Antibody changes against a gammaproteobacterial SCP-2 sterol transfer family protein

The starting design is an antibody Fv whose heavy chain (HC) rests on a largely hydrophobic, helical patch of the target, while its light chain (LC) meets neighbouring polar loops. All structures and outcomes here are model predictions, and experiments could show something different.

Target: MTKFDLLLVFMAGRMQYLSHHHAGFMAMLHNRQFVIQLQTSDMSSVRYFSIKNRRIRSHAQAHNKPDFSLSFKDADYAVKILSKATPMAFMKGMQEGNIKMEGDFGLLMWFNNAAKYLQPDVPKPVRQAIKWVKSQRQNKRQAA

Starting design: VH: DVQLQESGPSLVKPSQTLSLTCSVTGDSLNLIILSWIRKFPGNRLEYMGYVLLDGRTYYNPSLKSRISITRDTSKNQYYLDLNSVTTEDTATYYCANYGFDYWGQGTLVTVSA VL: DIVLTQSPATLSVTPGNSVSLSCRASQSRNNFLHWYQQKSHESPRLLIKAADERVSGIPSRFSGSGSGTDFTLSINSVETEDFGMYFCQQTYRKSITFGGGTKLEIK

This is the structural model for those sequences.
């Protein structure tokens, strides 16, 4: 089991949780039916996510006909891109052939919006404390 | 932020090829797919097609024999070629990202003898 | 082929009144239906995406509703700056088409 496989399991569990507890994410499932698949190019890691009837189901296997798929050159690369989540890194991966998209490209936008709910963020109180500490260090260094 | 701007000739003779350039600045997942759209006299919009960063395309079936959409990612430029034009191809041509929240200003192309 | 039928074709309204614009799809589009405004001499402007999600910066008097085949754009208390063309667009299942448009004009 690779780090990518673990990330996919985390994504599946997180989306399942949000589908029952988060109104914004529940709205993204409303009136929607499709299958999205994430994989490595050699298929050593693969998982599909089935959205139907306001529910998300997921299986660690290839689907016969996913509506949209993202292929990454390998598992380590997939974790790097999905953890960074920067537009520039994703675009560069596409241009270099390290990321391939297939199917209904409108679902890329759905996936990008869904991914925002999965990204960890530095809590606001921690950010404020870091800023405060930096400002105090700056003031002390300017002592005349 | 993303900025798009169309450029090219404003007058093309019938039977010639209409060639336009879309110049793009900014980086965003919205730039993975670049679209061309045109607006006819009478205010009707027609989706013409798109190109992905990897070079794959989709073309409106009504245009499929005449249209080519290509890209040069090193210049952040995207190109529309429409062959064998007639006066019915007179329109304002736009480029836009796939999310369609960023559009160029449009360029009017008149096809006339 | 997916056909989007917008009605009415033209809608004359006095500023301050509220209006509803209809878009009907020939087959279900889920909620992959979007609304655009185009004023004279301007590029189209995305107002509503995914049937009911207002784009950042769009005034709250604009709202969208519907799913499947029947979609509505509502403008509450029309302002003079709102006159122009309104288009619906679908992007579901590898297909992208625009409706024929509704012209909103001053009465």

Numbering is sequential along each chain. In CDR-H1, HC D27, L29 and I32 cover target P87, M88, F90, M91 and M94. HC I33, Y50, L52 and Y98 surround target F105, while HC R56 and LC R93 form salt bridges with target E102 and D67, respectively. Each step modifies the best design so far and is compared with it.

Step 1. What follows from changing LC Y to F at position 92 and R to V at position 93? Result: The design ranks much lower. In CDR-L3, Y92 only grazes target D104, but R93 pairs with target D67 and makes a backbone hydrogen bond to D104. Valine cannot form that salt bridge, a possible cause, though the variant has no reliable pose to check.

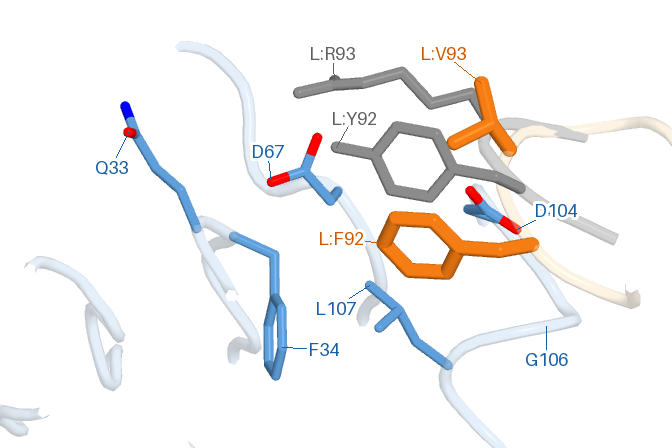
LC Y to F at 92 and R to V at 93 near target D67 and D104, with old side chains gray, new ones orange and target residues blue. Throughout, dashed lines are the polar contacts of just the one model drawn; the description keeps to bonds found in a majority of the models.

Step 2. How does HC G to P at position 99 fare? Result: It ranks lower. This CDR-H3 glycine has no lasting target contact, and the variant cannot be placed confidently. Proline may restrict a backbone shape the loop needs.

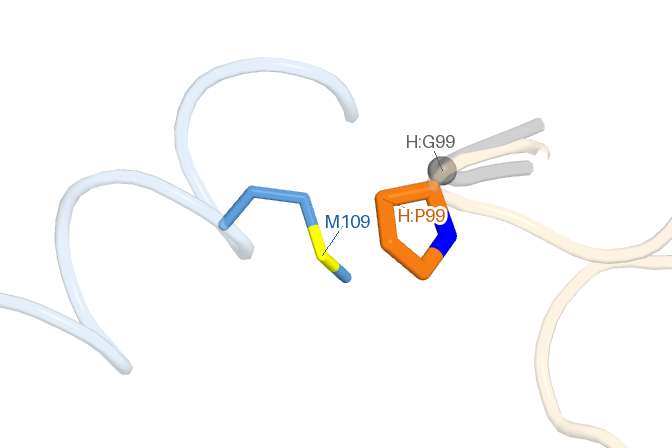
HC G to P at 99, overlaid on the earlier pose near target M109.

Step 3. What about HC D to V at position 27? Result: The variant ranks far lower. D27 lies against target M88, and a hydrophobic valine would seem a reasonable partner for methionine. The binding pose becomes uncertain, however, and the contacts do not explain why.

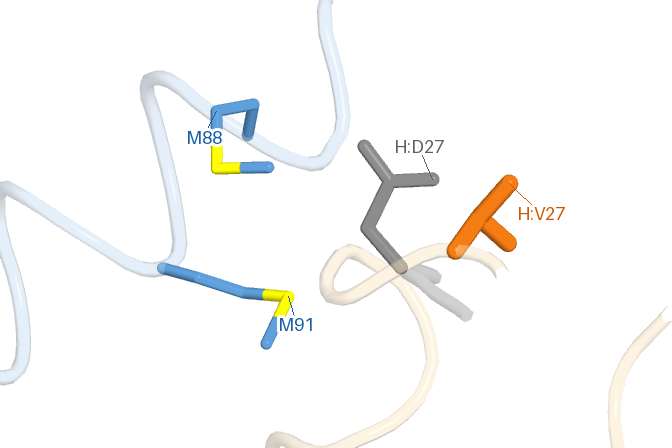
HC D to V at 27, overlaid on the earlier pose beside target M88 and M91.

Step 4. What happens with HC D to I at position 27 and S to I at position 28? Result: The pair ranks lower. D27 contacts target M88, while S28 just brushes target P87 and M91. Both isoleucines add hydrophobic bulk, but without a dependable pose neither can be singled out.

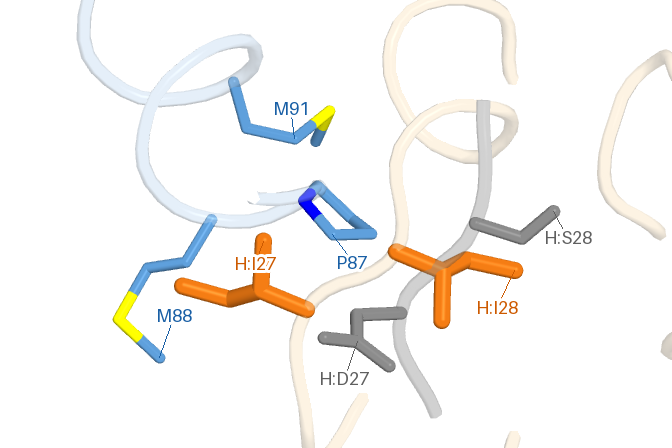
HC D to I at 27 and S to I at 28 beside target P87, M88 and M91.

Step 5. What does HC R to K at position 56 do? Result: Much lower is where it ranks. This CDR-H2 arginine pairs with target E102 and hydrogen-bonds to the target M101 backbone. The lysine variant has no trustworthy pose, which suggests that charge alone is insufficient: arginine's longer, forked side chain can serve two partners more readily.

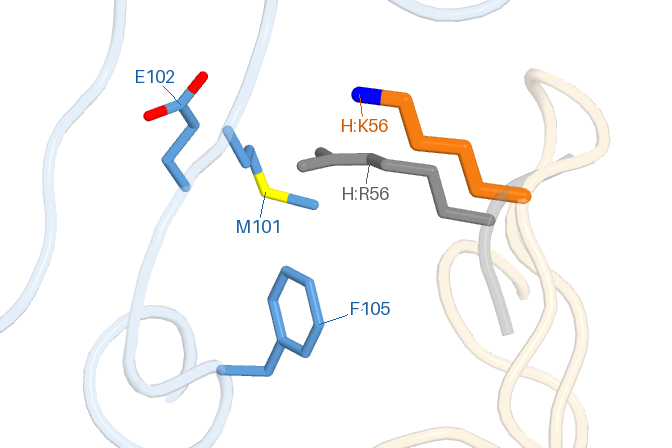
HC R to K at 56 near target M101 and E102.

Step 6. How do HC L to V at position 52 and D to N at position 54 compare? Result: They rank far lower. L52 presses on target F105, and D54 hardly reaches target M94. Shortening the leucine might loosen the packing, but a charge disappears too, and the new contacts are unresolved.

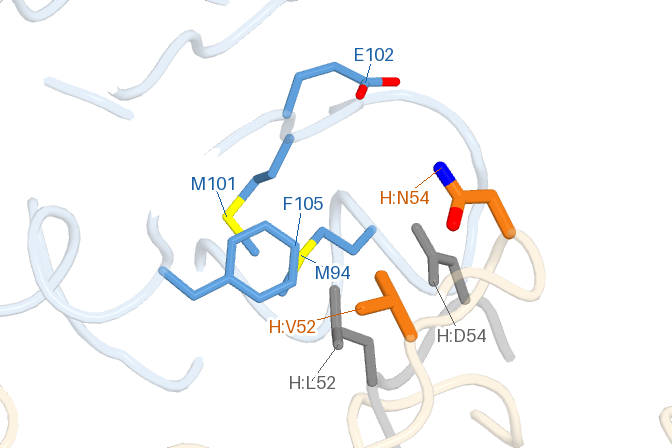
HC L to V at 52 and D to N at 54 near target M94 and F105.

Step 7. What comes of HC L to A at position 52 with LC Y to Q at position 92? Result: This design ranks much lower. Alanine removes most of the side chain that meets target F105, and glutamine replaces the ring near target D104. No clear pose emerges, though a second setback with a shortened HC 52 hints that its size matters.

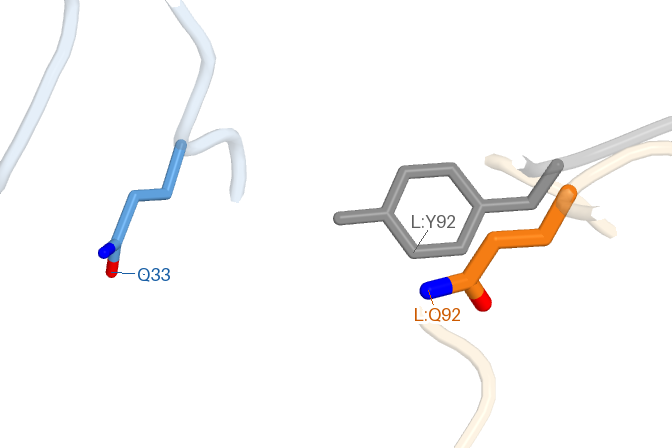
LC Y to Q at 92, overlaid on the earlier pose near target Q33.

Step 8. What about HC I to V at position 32 and L to H at position 53? Result: The combination ranks far lower. I32 sits against target F90, M91 and M94, and L53 against target M91, M94 and Q95. Polar histidine may suit those methionines poorly, but the pose is uncertain and the two changes are not separated.

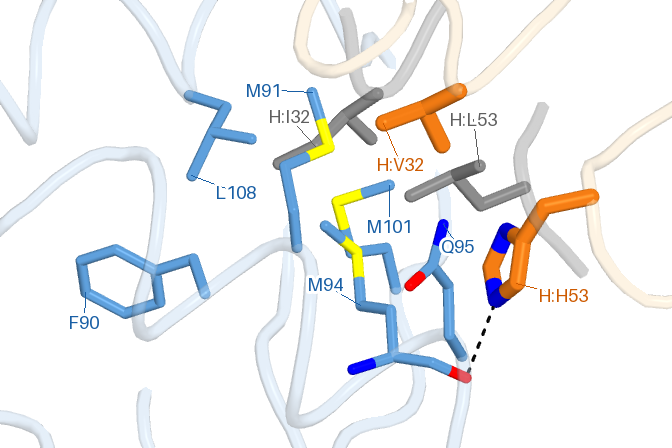
HC I to V at 32 and L to H at 53 among target F90, M91, M94 and Q95.

Step 9. How does HC N to S at position 30 fare? Result: It ranks higher and becomes the best design so far. Both side chains only skim target M109. Elsewhere, HC Y98 gains contact with M109, and HC D27 loses target M88. The smaller serine may let the loops settle differently, since its own contact explains little.

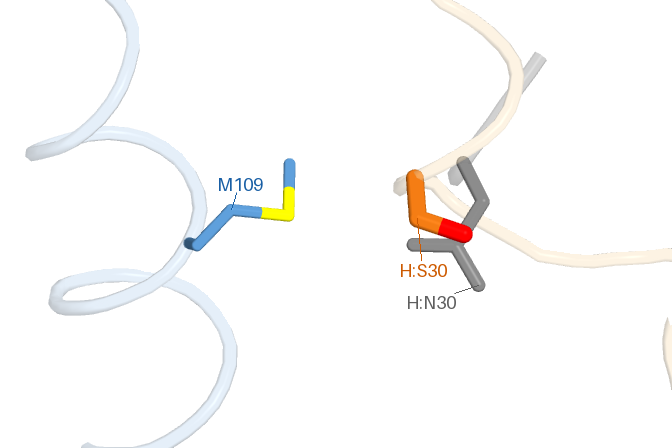
HC N to S at 30 beside target M109.

Step 10. What follows from HC S to D at position 28 and Y to K at position 98? Result: The design ranks much lower, so serine at 30 remains the only change kept. S28 lightly touches target P87 and M91, while Y98 lies on target G106 and M109. Both replacements bring charge to mostly nonpolar surfaces, a plausible cost, although the variant has no reliable placement.

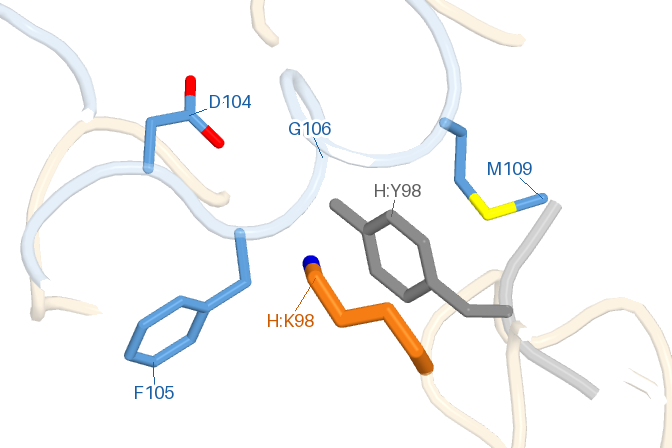
HC Y to K at 98 near target F105, G106 and M109.

Step 11. What do HC I to V at position 32 and LC N to T at position 31 bring? Result: The pair ranks far higher and is carried forward. V32 keeps target F90 and M94 and trades M91 for M101. LC T31 still touches target N31 but gives up the hydrogen bond to its backbone.

HC D27 now meets target P87 and M88, and HC S30 meets target M109. HC Y98 loses M109, and LC D52 loses a hydrogen bond to target H30. The smaller valine may seat CDR-H1 better, but neither change is isolated. Its presence here does cast more suspicion on the histidine in step 8.

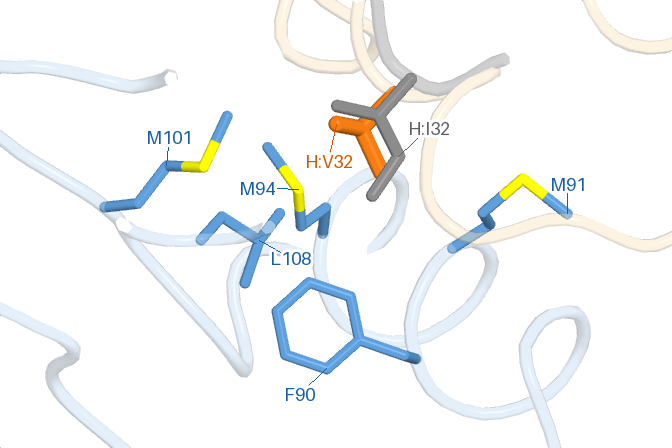
HC I to V at 32 among target F90, M94 and M101.

Step 12. How about HC V to Y at position 32 with LC N to A at position 30? Result: This variant ranks much lower. Y32 retains target M94 and M101 but loses F90, and LC A30 lacks asparagine's hydrogen bond to the target Q33 backbone. HC L29 gains target L108, while HC D27 loses target P87 and a hydrogen bond to the M88 backbone, and HC T73 leaves target Q95. Tyrosine may be too bulky, though the lost LC bond could also matter.

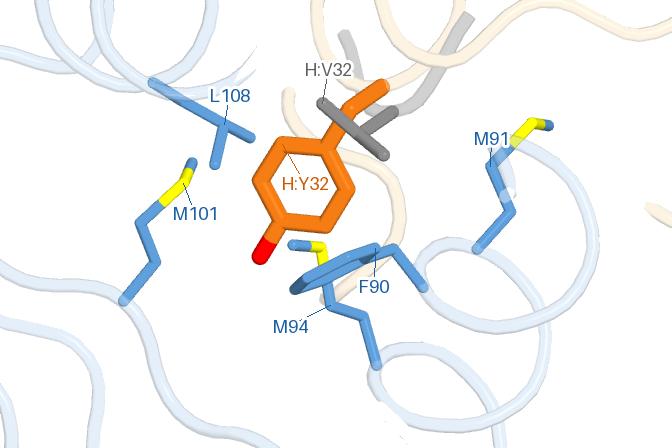
HC V to Y at 32 near target F90, M94 and M101.

Step 13. What happens with HC D to V at position 27 and I to L at position 33? Result: The design ranks higher, and both changes stay. V27 keeps target P87 and M88 without aspartate's hydrogen bond to the M88 backbone. L33 holds target F105 but releases M101. HC V32 gains target L108 and HC L53 gains target M94, while HC S30 loses target M109. Improved hydrophobic packing may be responsible. Valine at 27 ranked far lower alone in step 3, so its effect appears to depend on the other changes present.

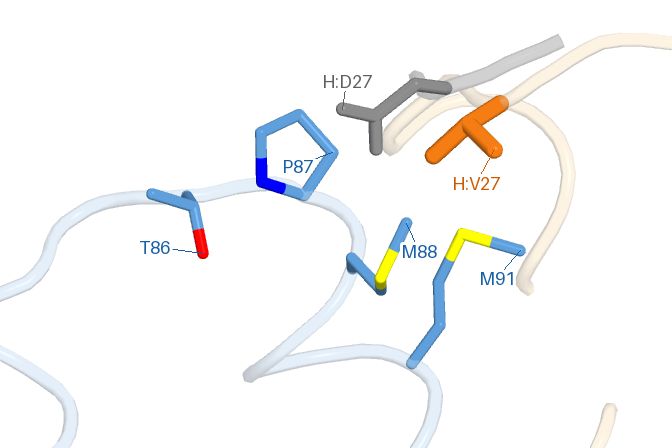
HC D to V at 27 beside target P87 and M88.

Step 14. How do HC Y to F at position 50 and L to I at position 52 fare? Result: They rank lower. Both positions still contact target F105, but LC D52 loses its hydrogen bond to target N31, and LC Y92 leaves target D104. LC R93 also moves away from the like-charged target K65. Removing a hydroxyl or moving a branch may subtly reposition the whole Fv.

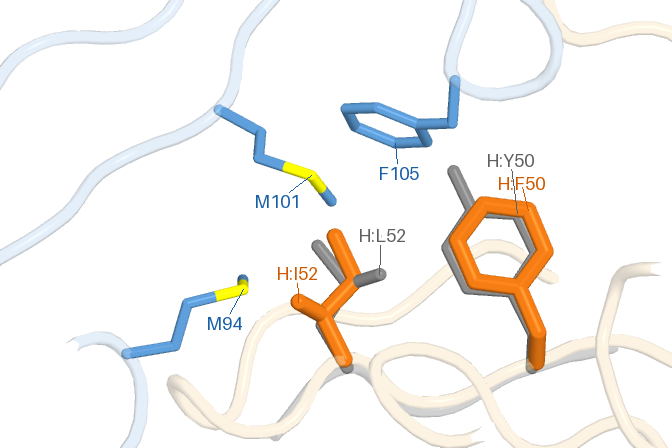
HC Y to F at 50 and L to I at 52 around target F105.

Step 15. What about HC G to P at position 99 with LC I to L at position 96? Result: The variant ranks far lower. Neither position holds a steady target contact before or after, yet the pose moves. As in step 2, proline may distort CDR-H3, though the LC change could contribute.

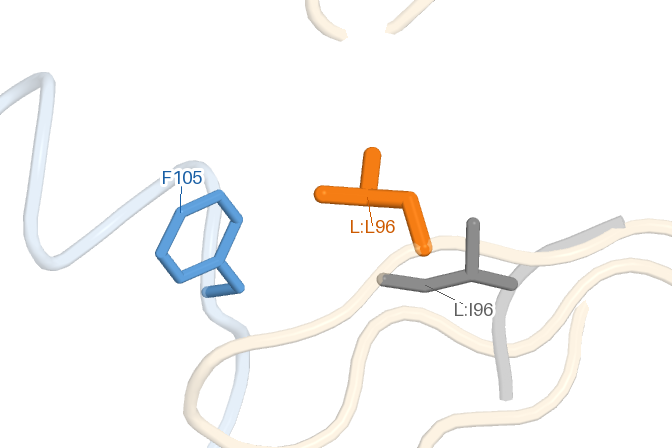
LC I to L at 96 near target F105.

Step 16. What comes of HC Y to D at position 98 and LC D to V at position 52? Result: Together they rank much lower. Y98 covers target F105 and G106 and hydrogen-bonds to the G106 backbone. LC D52 hydrogen-bonds to target N31 and pairs with target R32. Putting charge on the nonpolar patch while removing it from the polar one is a likely mismatch, but no pose is dependable enough to confirm this.

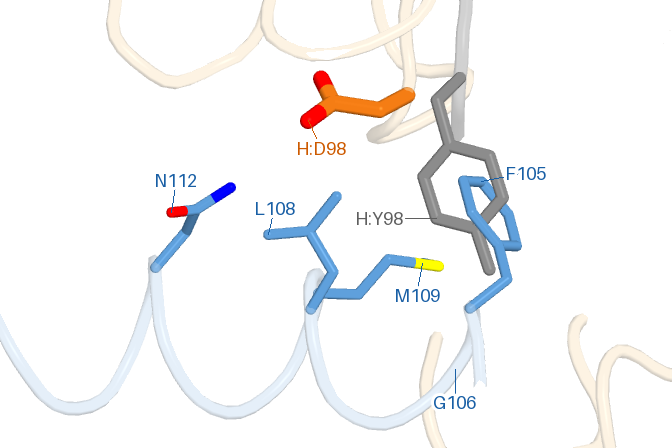
HC Y to D at 98 near target F105 and G106.

The best design overall comes from step 13. It ranks far higher than the start and has a confidently predicted interface, carrying HC V27, S30, V32 and L33 with LC T31.

Final design: VH: DVQLQESGPSLVKPSQTLSLTCSVTGVSLSLVLLSWIRKFPGNRLEYMGYVLLDGRTYYNPSLKSRISITRDTSKNQYYLDLNSVTTEDTATYYCANYGFDYWGQGTLVTVSA VL: DIVLTQSPATLSVTPGNSVSLSCRASQSRNTFLHWYQQKSHESPRLLIKAADERVSGIPSRFSGSGSGTDFTLSINSVETEDFGMYFCQQTYRKSITFGGGTKLEIK

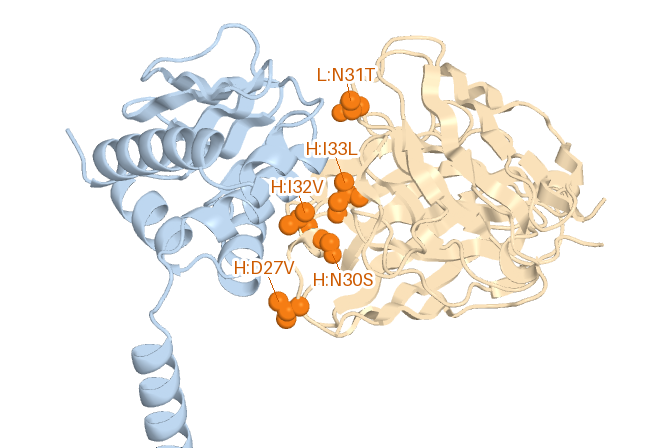
The final complex, with the target pale blue, the binder pale orange and side chains that differ from the start as orange spheres.

For this target, the predictions favor compact hydrophobic side chains on the helical patch: HC V27 on target P87 and M88, HC L29 and V32 on target F90 and L108, and HC L53 on target M91 and M94. Target F105 is best enclosed by HC L33, Y50, L52 and Y98, and a small serine suits the edge at HC 30.

Around that core, they favor specific polar partners: HC R56 for target E102 and the M101 backbone, LC D52 for target N31 and R32, LC N30 for the target Q33 backbone, and LC Y92 and R93 beside target D104.

The clearest changes to avoid are lysine at HC 56 and proline at HC 99, each tested alone. Paired changes also argue, less firmly, against charge at HC 98, a large ring at HC 32, histidine at HC 53 and replacing the leucine at HC 52.